Designing a minibinder for an Lrp/AsnC family regulator

The starting design, a 70-residue minibinder, lays its second strand along a strand of its target, an Lrp/AsnC family transcriptional regulator from Acidobacteriota. Its first helix rests against a neighbouring target helix.

Target sequence: MRLDDTDRAILGALQQDARLPLAEVARRTSLSLATVHRRLQRLQRWGVVRGFWVALDPVKVGLAITAFVRLRLRYKENMERDYALVAQMPEVEEIHVVAGDYDLLVKLRGRDNAHVLELVQRIYGIMGFLRSNTEICLASPLERLTDVRTVPG

Starting binder: MKLEIEVIEGEEIAEAVVNLPEDLSEKDITSFAKHVAKNYPDFDEMRVLVLRLDGSIEKINYQKGDKISN

Computed backbone of the complex, before any changes:
């Protein structure tokens, strides 16, 4: 199933402000309230809209450091169990299974460099590795979620 | 700084690298090395290379059975 122009208009309005009353979404998109409600329910049921949450600025809440940990695993047969355990760490925001010389790419947030190293040490306590590379971000000029304007169709 | 740790266990070589915009204390470096060593409890040799921001280089080598301490 593909997004049509109506779906895109509704998602566009909500991506500018997810707290808009649905009546305001309807006004902005020139749709009836009933149509907006029905389409949004369908997008949620389809799983295109995964949910709503509050976006925080990590720096302003004291999580000043973003880091990426790459791991080439010693025991790949345990990969899914191991990254499920790493996923339980609330400081870990992303885990990706990647192609190339590494198996996993892990994004995490810490208060400072020492805290980041503590988090990496916890990951090492969960996963055996042959190679690991930790990179501290000097800056994160852009972080954003998938924008409906980039969706084909 | 760059902290590079190489662990040799039999024919296997493992590597952990950390690049940071600041120097770590000796205590933090030692703690990190201990955690790498826990992944390889039977290691034959562990080599720690520290490249500090001022360009100074420290090399620390641990053999099997060595105590990893500050």
């Amino acid at each position: 199933m593909r997004l049509d122009d109506t779906d895109r208009a509704i998602l566009g309005a909500l991506q500018q402000d997810a707290r808009l009353p649905l009546a305001e979404v309807a006004r902005r998109t020139s749709l009836s309230l009933a149509t907006v409600h029905r389409r949004l329910q369908r997008l949620q049921r389809w799983g295109v809209v995964r949910g709503f949450w509050v976006a925080l600025d990590p720096v302003k809440v004291g999580l000043a450091i973003t880091a990426f940990v790459r791991l080439r695993l010693r025991y790949k047969e345990n990969m899914e169990r191991d990254y499920a355990l790493v996923a339980q760490m609330p400081e870990v925001e992303e885990i990706h299974v990647v192609a190339g010389d590494y198996d996993l790419l892990v994004k995490l947030r810490g208060r400072d460099n020492a805290h980041v190293l503590e988090l990496v040490q916890r990951i090492y306590g969960i996963m055996g590795f042959l190679r690991s590379n930790t990179e501290i971000c000097l800056a994160s000029p852009l972080e954003r979620l998938t924008d409906v304007r980039t969706v084909p169709g | 700084m760059k902290l590079e740790i190489e662990v040799i266990e039999g024919e296997e070589i493992a590597e952990a690298v950390v690049n940071l915009p600041e120097d770590l204390s000796e205590k933090d470096i030692t703690s990190f090395a201990k955690h790498v060593a826990k992944n390889y409890p039977d290691f034959d040799e562990m080599r720690v290379l520290v490249l500090r921001l001022d360009g100074s280089i420290e090399k620390i080598n641990y053999q099997k059975g060595d105590k990893i301490s500050n």

Every structure and outcome here is computed, and none is measured.

Binder E15, V17 and N19 form backbone hydrogen bonds with target L130, S132 and T134. Binder F32 sits against target L117, V120, Q121 and Y124, while binder E9 and E12 form salt bridges with target R74. Each variant is built from and compared with the parent, the best design so far.

1. Are E12D, E15W, A16H and V18S expected to increase affinity? Prediction: No; a large decrease is expected. In the parent, E15 pairs with target R131, and A16 nestles against target Y124 and F129. The variant has no reliable placement. Bulkier side chains may crowd the strand, but no single replacement can be blamed.

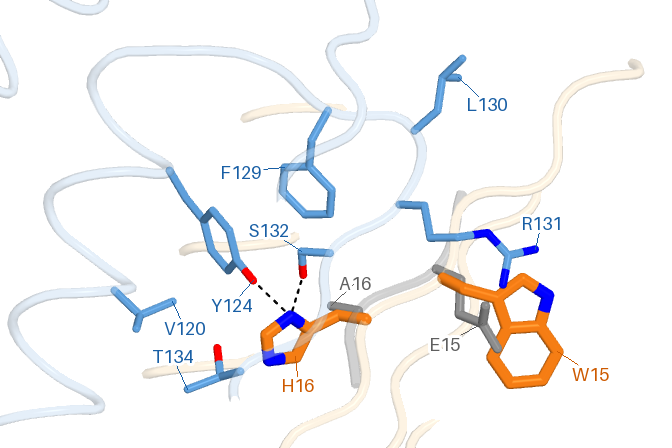
E15W and A16H near target Y124, F129 and R131, with old side chains gray, new ones orange and target residues blue. Dashes in these pictures mark polar contacts in a single prediction; the text follows the consensus of the predictions, so the two can differ.

2. Should we prioritize D28I, S31L and F32Q? Prediction: No; modelled binding falls. Q32 trades the ring's broad packing for a hydrogen bond to target Q121, while I28 and L31 only graze the target. That bond probably cannot repay the lost nonpolar contact.

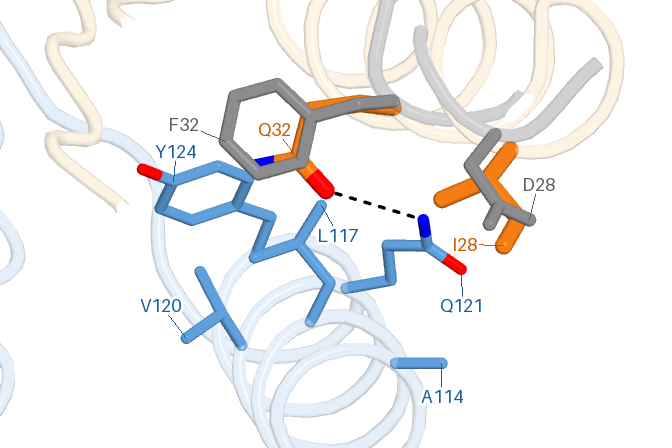
F32Q and D28I near target A114, L117, Q121 and Y124.

3. Would adopting V18M, N19L and E22N improve our hit? Prediction: No, a large setback. The binder shifts, and all three positions lose their contacts, including the backbone pairing with target T134 and the hydrogen bond to target N113. Binder M1 now meets target N113, L117 and I136, apparently a poor substitute.

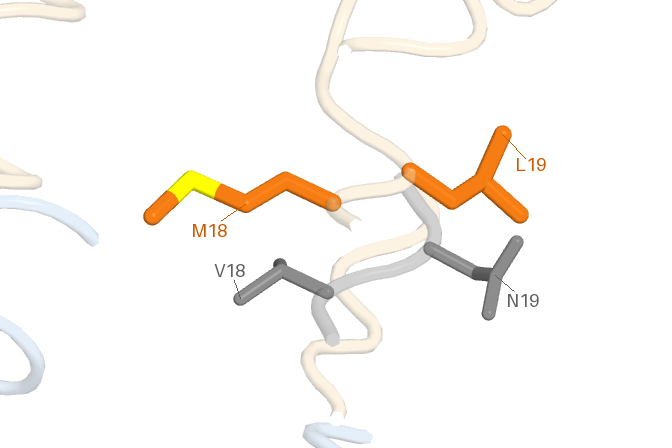
N19L and V18M, with the parent laid onto the variant's pose.

4. Do E15D, V18R and E22R favour or disfavour binding? Prediction: They strongly disfavour it. No dependable pose emerges. Arginine at 18 would put a large charged group where valine touches target L117 and T134, and the shorter D15 might not reach target R131.

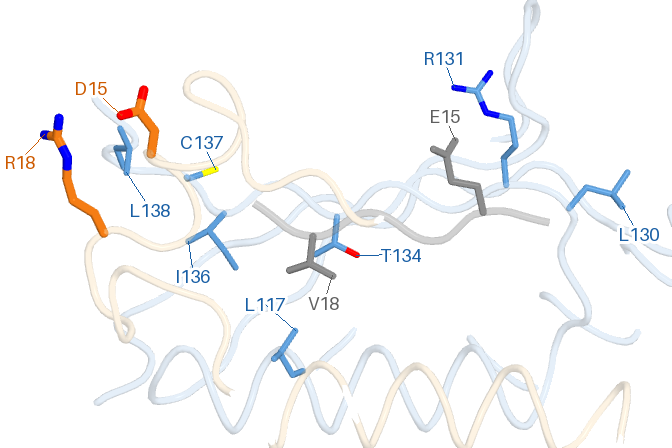
E15D and V18R on the parent's pose, near target L117, R131 and T134.

5. Are E12I, E15D and L24R expected to raise affinity? Prediction: No; a steep drop is expected. The complex is too uncertain to read. Plausibly, the salt bridges to target R74 and R131 suffer, while arginine suits the greasy target L117 less well than binder L24 does.

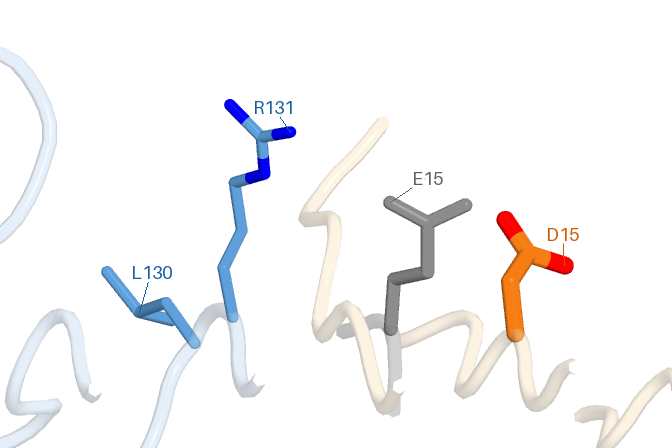
E15D on the parent's pose, beside target L130 and R131.

6. Does a binder with E9I, E12R, N19K and F32K deserve priority? Prediction: No; computed binding falls sharply. Both acidic partners of target R74 disappear, and lysine replaces the ring lying against the target helix. Repulsion and lost packing are reasonable suspects, though there is no trustworthy pose to check.

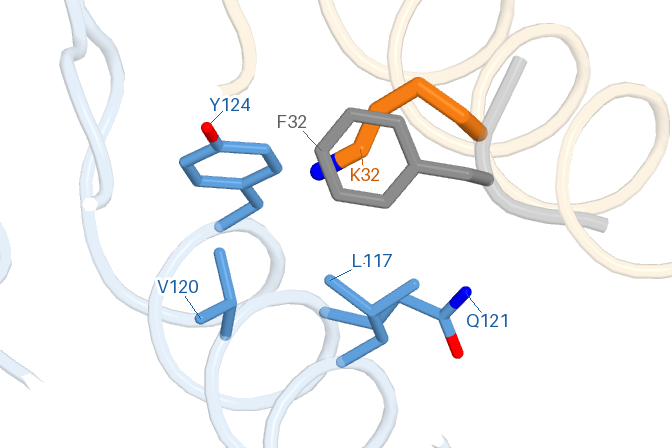
F32K on the parent's pose, near target L117, V120, Q121 and Y124.

7. Would swapping the parent for the E15D, A16Y, V17H and E22S variant help? Prediction: No, a major setback. The binder cannot be placed with confidence. Tyrosine may be too large for alanine's spot against target Y124 and F129, and serine may fall short of target N113.

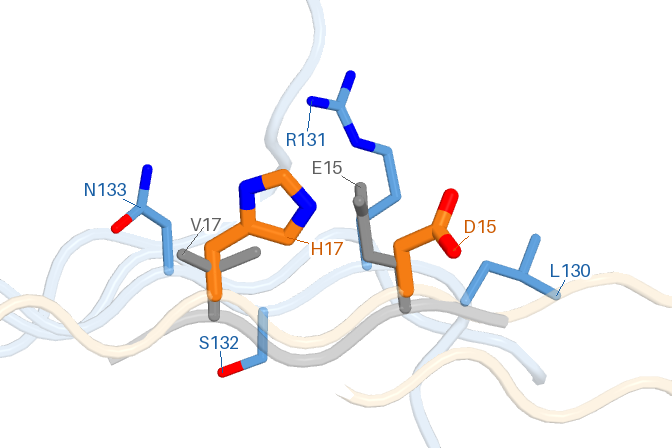
E15D and V17H on the parent's pose, along target L130, R131, S132 and N133.

8. How do E9Q, N39I and Y40W bear on binding? Prediction: They disfavour it. Q9 gives up the salt bridge to target R74. I39 and W40 still pack against the target, but the hydrogen bonds from these positions to target R74 and the backbone of target Y124 and F129 vanish. Packing alone seems not to cover these combined polar losses.

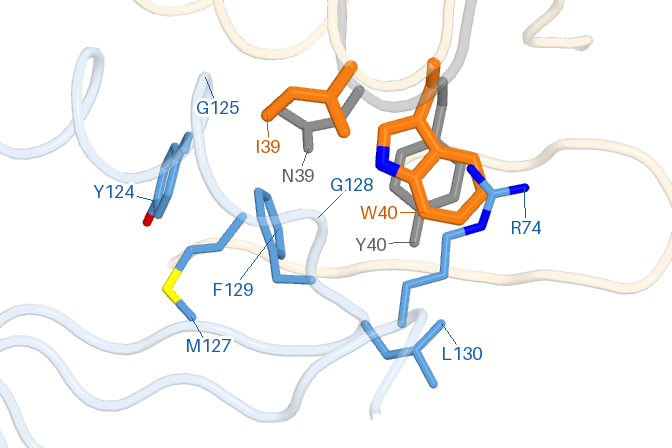
N39I and Y40W near target R74, Y124, F129 and L130.

9. Should we expect higher affinity from V17I, E22F and D28S? Prediction: No; a decrease is expected. I17 keeps the strand pairing, and S28 merely brushes target Q121. F22 leans on target N113, L117 and I136 but cannot make glutamate's hydrogen bond to N113, which may matter more than the added packing.

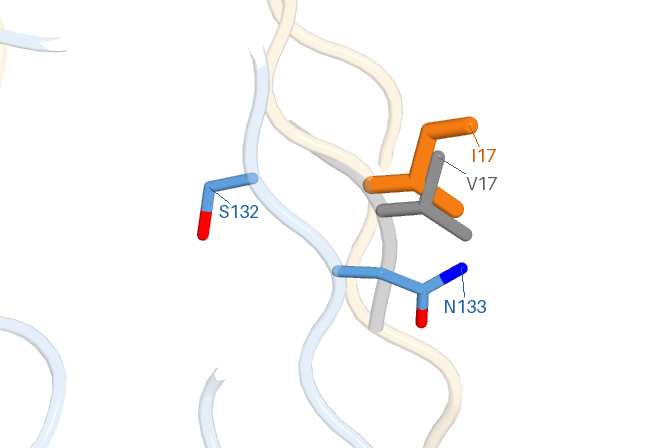
V17I beside target S132 and N133.

10. Should V17E, F32Y, H35S and Y40F be a priority to make? Prediction: Yes; modelled binding rises. Y32 keeps a ring against target L117 and Y124 and adds a hydrogen bond to the latter. E17 preserves the strand pairing, S35 still touches target Q121, and F40 packs against target F129 instead of bonding to its backbone. Combining a ring with a hydroxyl at 32 may explain the gain, but its share is not isolated. All four replacements carry forward into the new parent.

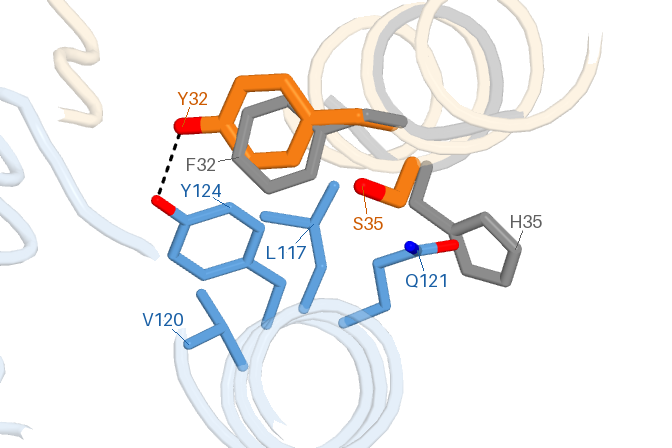
F32Y and H35S near target L117, V120, Q121 and Y124.

11. Would E15K, S35V and N39Q improve on this parent? Prediction: No, a large step back. K15 keeps its backbone bonds but loses the salt bridge to target R131, whose charge it now shares. V35 still touches target Q121, although binder S31 loses its hydrogen bond there. Q39 rests on target Y124 without asparagine's hydrogen bonds. These polar losses probably add up.

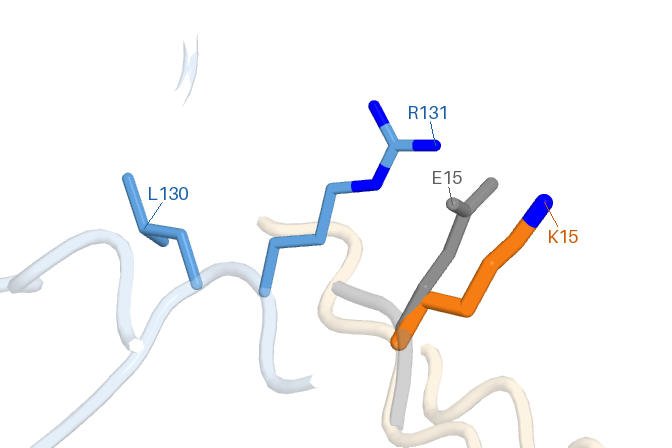
E15K beside target L130 and R131.

12. Do N19S, L20A, P21N and F40R favour or disfavour binding? Prediction: They do neither, and the parent stays. A20 and N21 surrender most of the packing around target I136 and L138, and R40 brings positive charge near target R74. New hydrogen bonds may compensate: S19 to target I136 through the backbone, N21 to target N113, and R40 to the backbone of target F129.

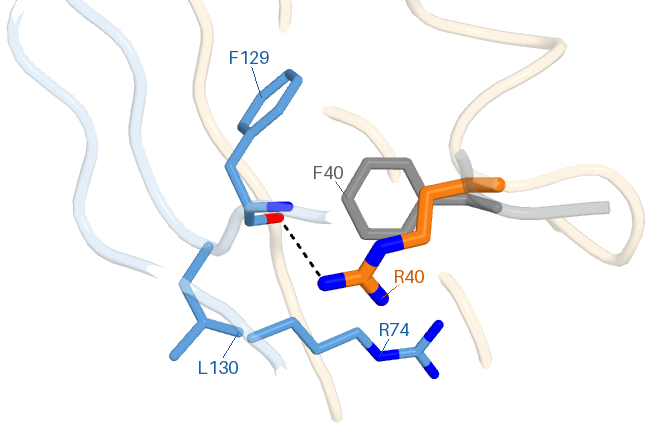
F40R near target R74, F129 and L130.

13. Are A14K, E17V and P21V expected to increase affinity? Prediction: No; a large decrease is expected. K14 still touches target L130 but sits near target R74, which loses its salt bridge with binder E12. V17 retains the backbone pairing, while V21 loses contact with target L138. Charge repulsion is one plausible contributor.

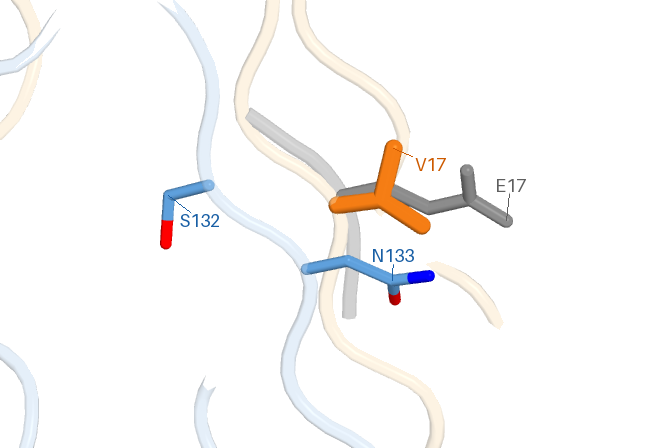
E17V beside target S132 and N133.

14. Should we prioritize V18Y, E22S, V36W and N39Y? Prediction: No; computed binding drops steeply. The three rings reach more of the target helix, but S22 loses the hydrogen bond to target N113. Binder A14 and A16 also part from target L130 and F129, respectively, and binder E9 loses its salt bridge. The added bulk may disturb how the strand sits.

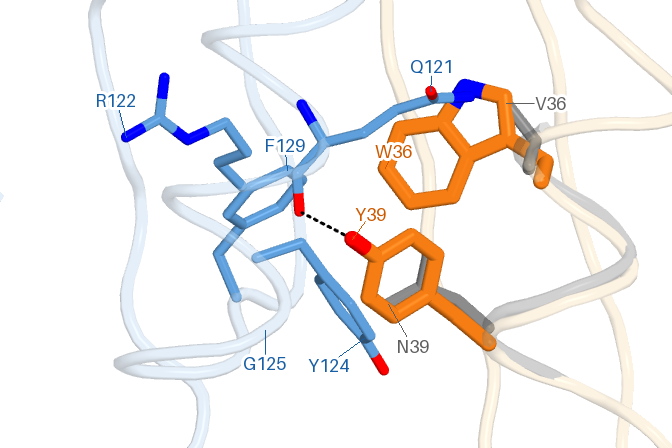
N39Y and V36W near target Q121, Y124 and F129, with the parent laid onto the variant's pose.

15. Would switching to P21V, L24M and S35T improve our hit? Prediction: No, a severe setback. V21 loses proline's contact with target I136, yet M24 settles against target L117 and T35 adds a hydrogen bond to target Q121. The contacts do not explain so large a fall. P21V also appears in variant 13, hinting that valine suits this loop poorly.

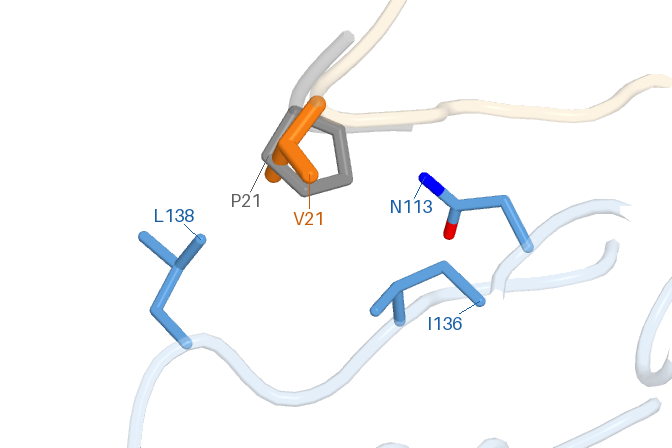
P21V near target N113, I136 and L138.

16. Do E12Y, V18S and L20I favour or disfavour binding? Prediction: They favour it. I20 keeps target N113 and I136 and also reaches target L117, which the small S18 now hardly meets. Binder L24 gains contact with target N113 and A114, and binder Y32 with target Q121. Y12 has no steady partner, and the salt bridges from binder positions 12 and 15 are gone. Better packing along the target helix may outweigh those losses. All three replacements are kept.

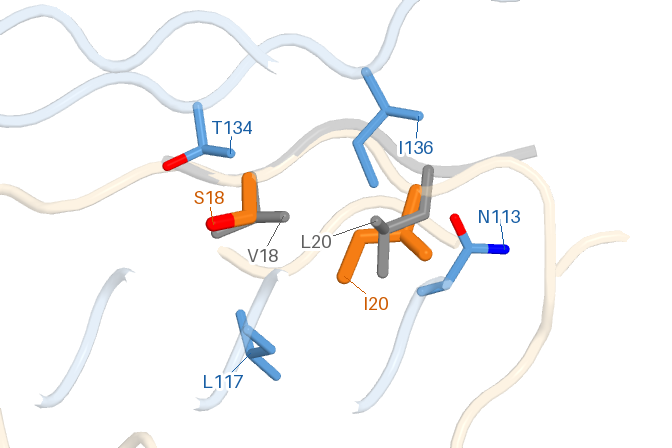
L20I and V18S near target N113, L117, T134 and I136.

Variant 16 is the best design overall, with a confidently modelled interface and far better predicted binding than the start. It carries E12Y, V17E, V18S, L20I, F32Y, H35S and Y40F.

Final binder: MKLEIEVIEGEYIAEAESNIPEDLSEKDITSYAKSVAKNFPDFDEMRVLVLRLDGSIEKINYQKGDKISN

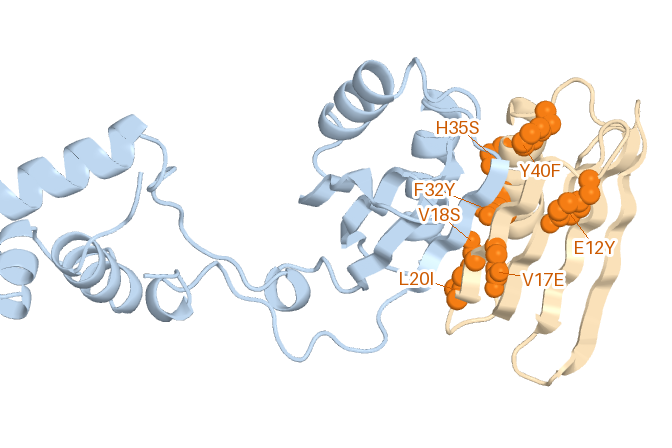
The final complex, with the target pale blue, the binder pale orange and side chains that differ from the start as orange spheres.

So what does this target want? Since replacements always come in groups, preferences at single positions remain inferences. The predictions favour a binder strand whose positions 15, 17 and 19 pair through the backbone with target L130, S132 and T134, with small side chains at 14, 16 and 18 and glutamate at 15 and 17. Beyond it, they favour nonpolar I20, P21 and L24 over the patch around target L117 and I136, with E22 hydrogen bonding to target N113.

Along and just past the binder helix, they favour an aromatic ring at 32, tyrosine in the best design, against target L117 and Y124. Serines at 31 and 35 meet target Q121, V36 and F40 cover target F129, and N39 bonds to the target backbone.

The predictions discourage bulk at binder positions 16 and 18, lysine at 14 or 15, valine at 21, losing the ring at 32, and replacing E22 or N39. The salt bridges from positions 12 and 15 appear dispensable when packing improves, but extra contacts alone do not ensure better predicted binding.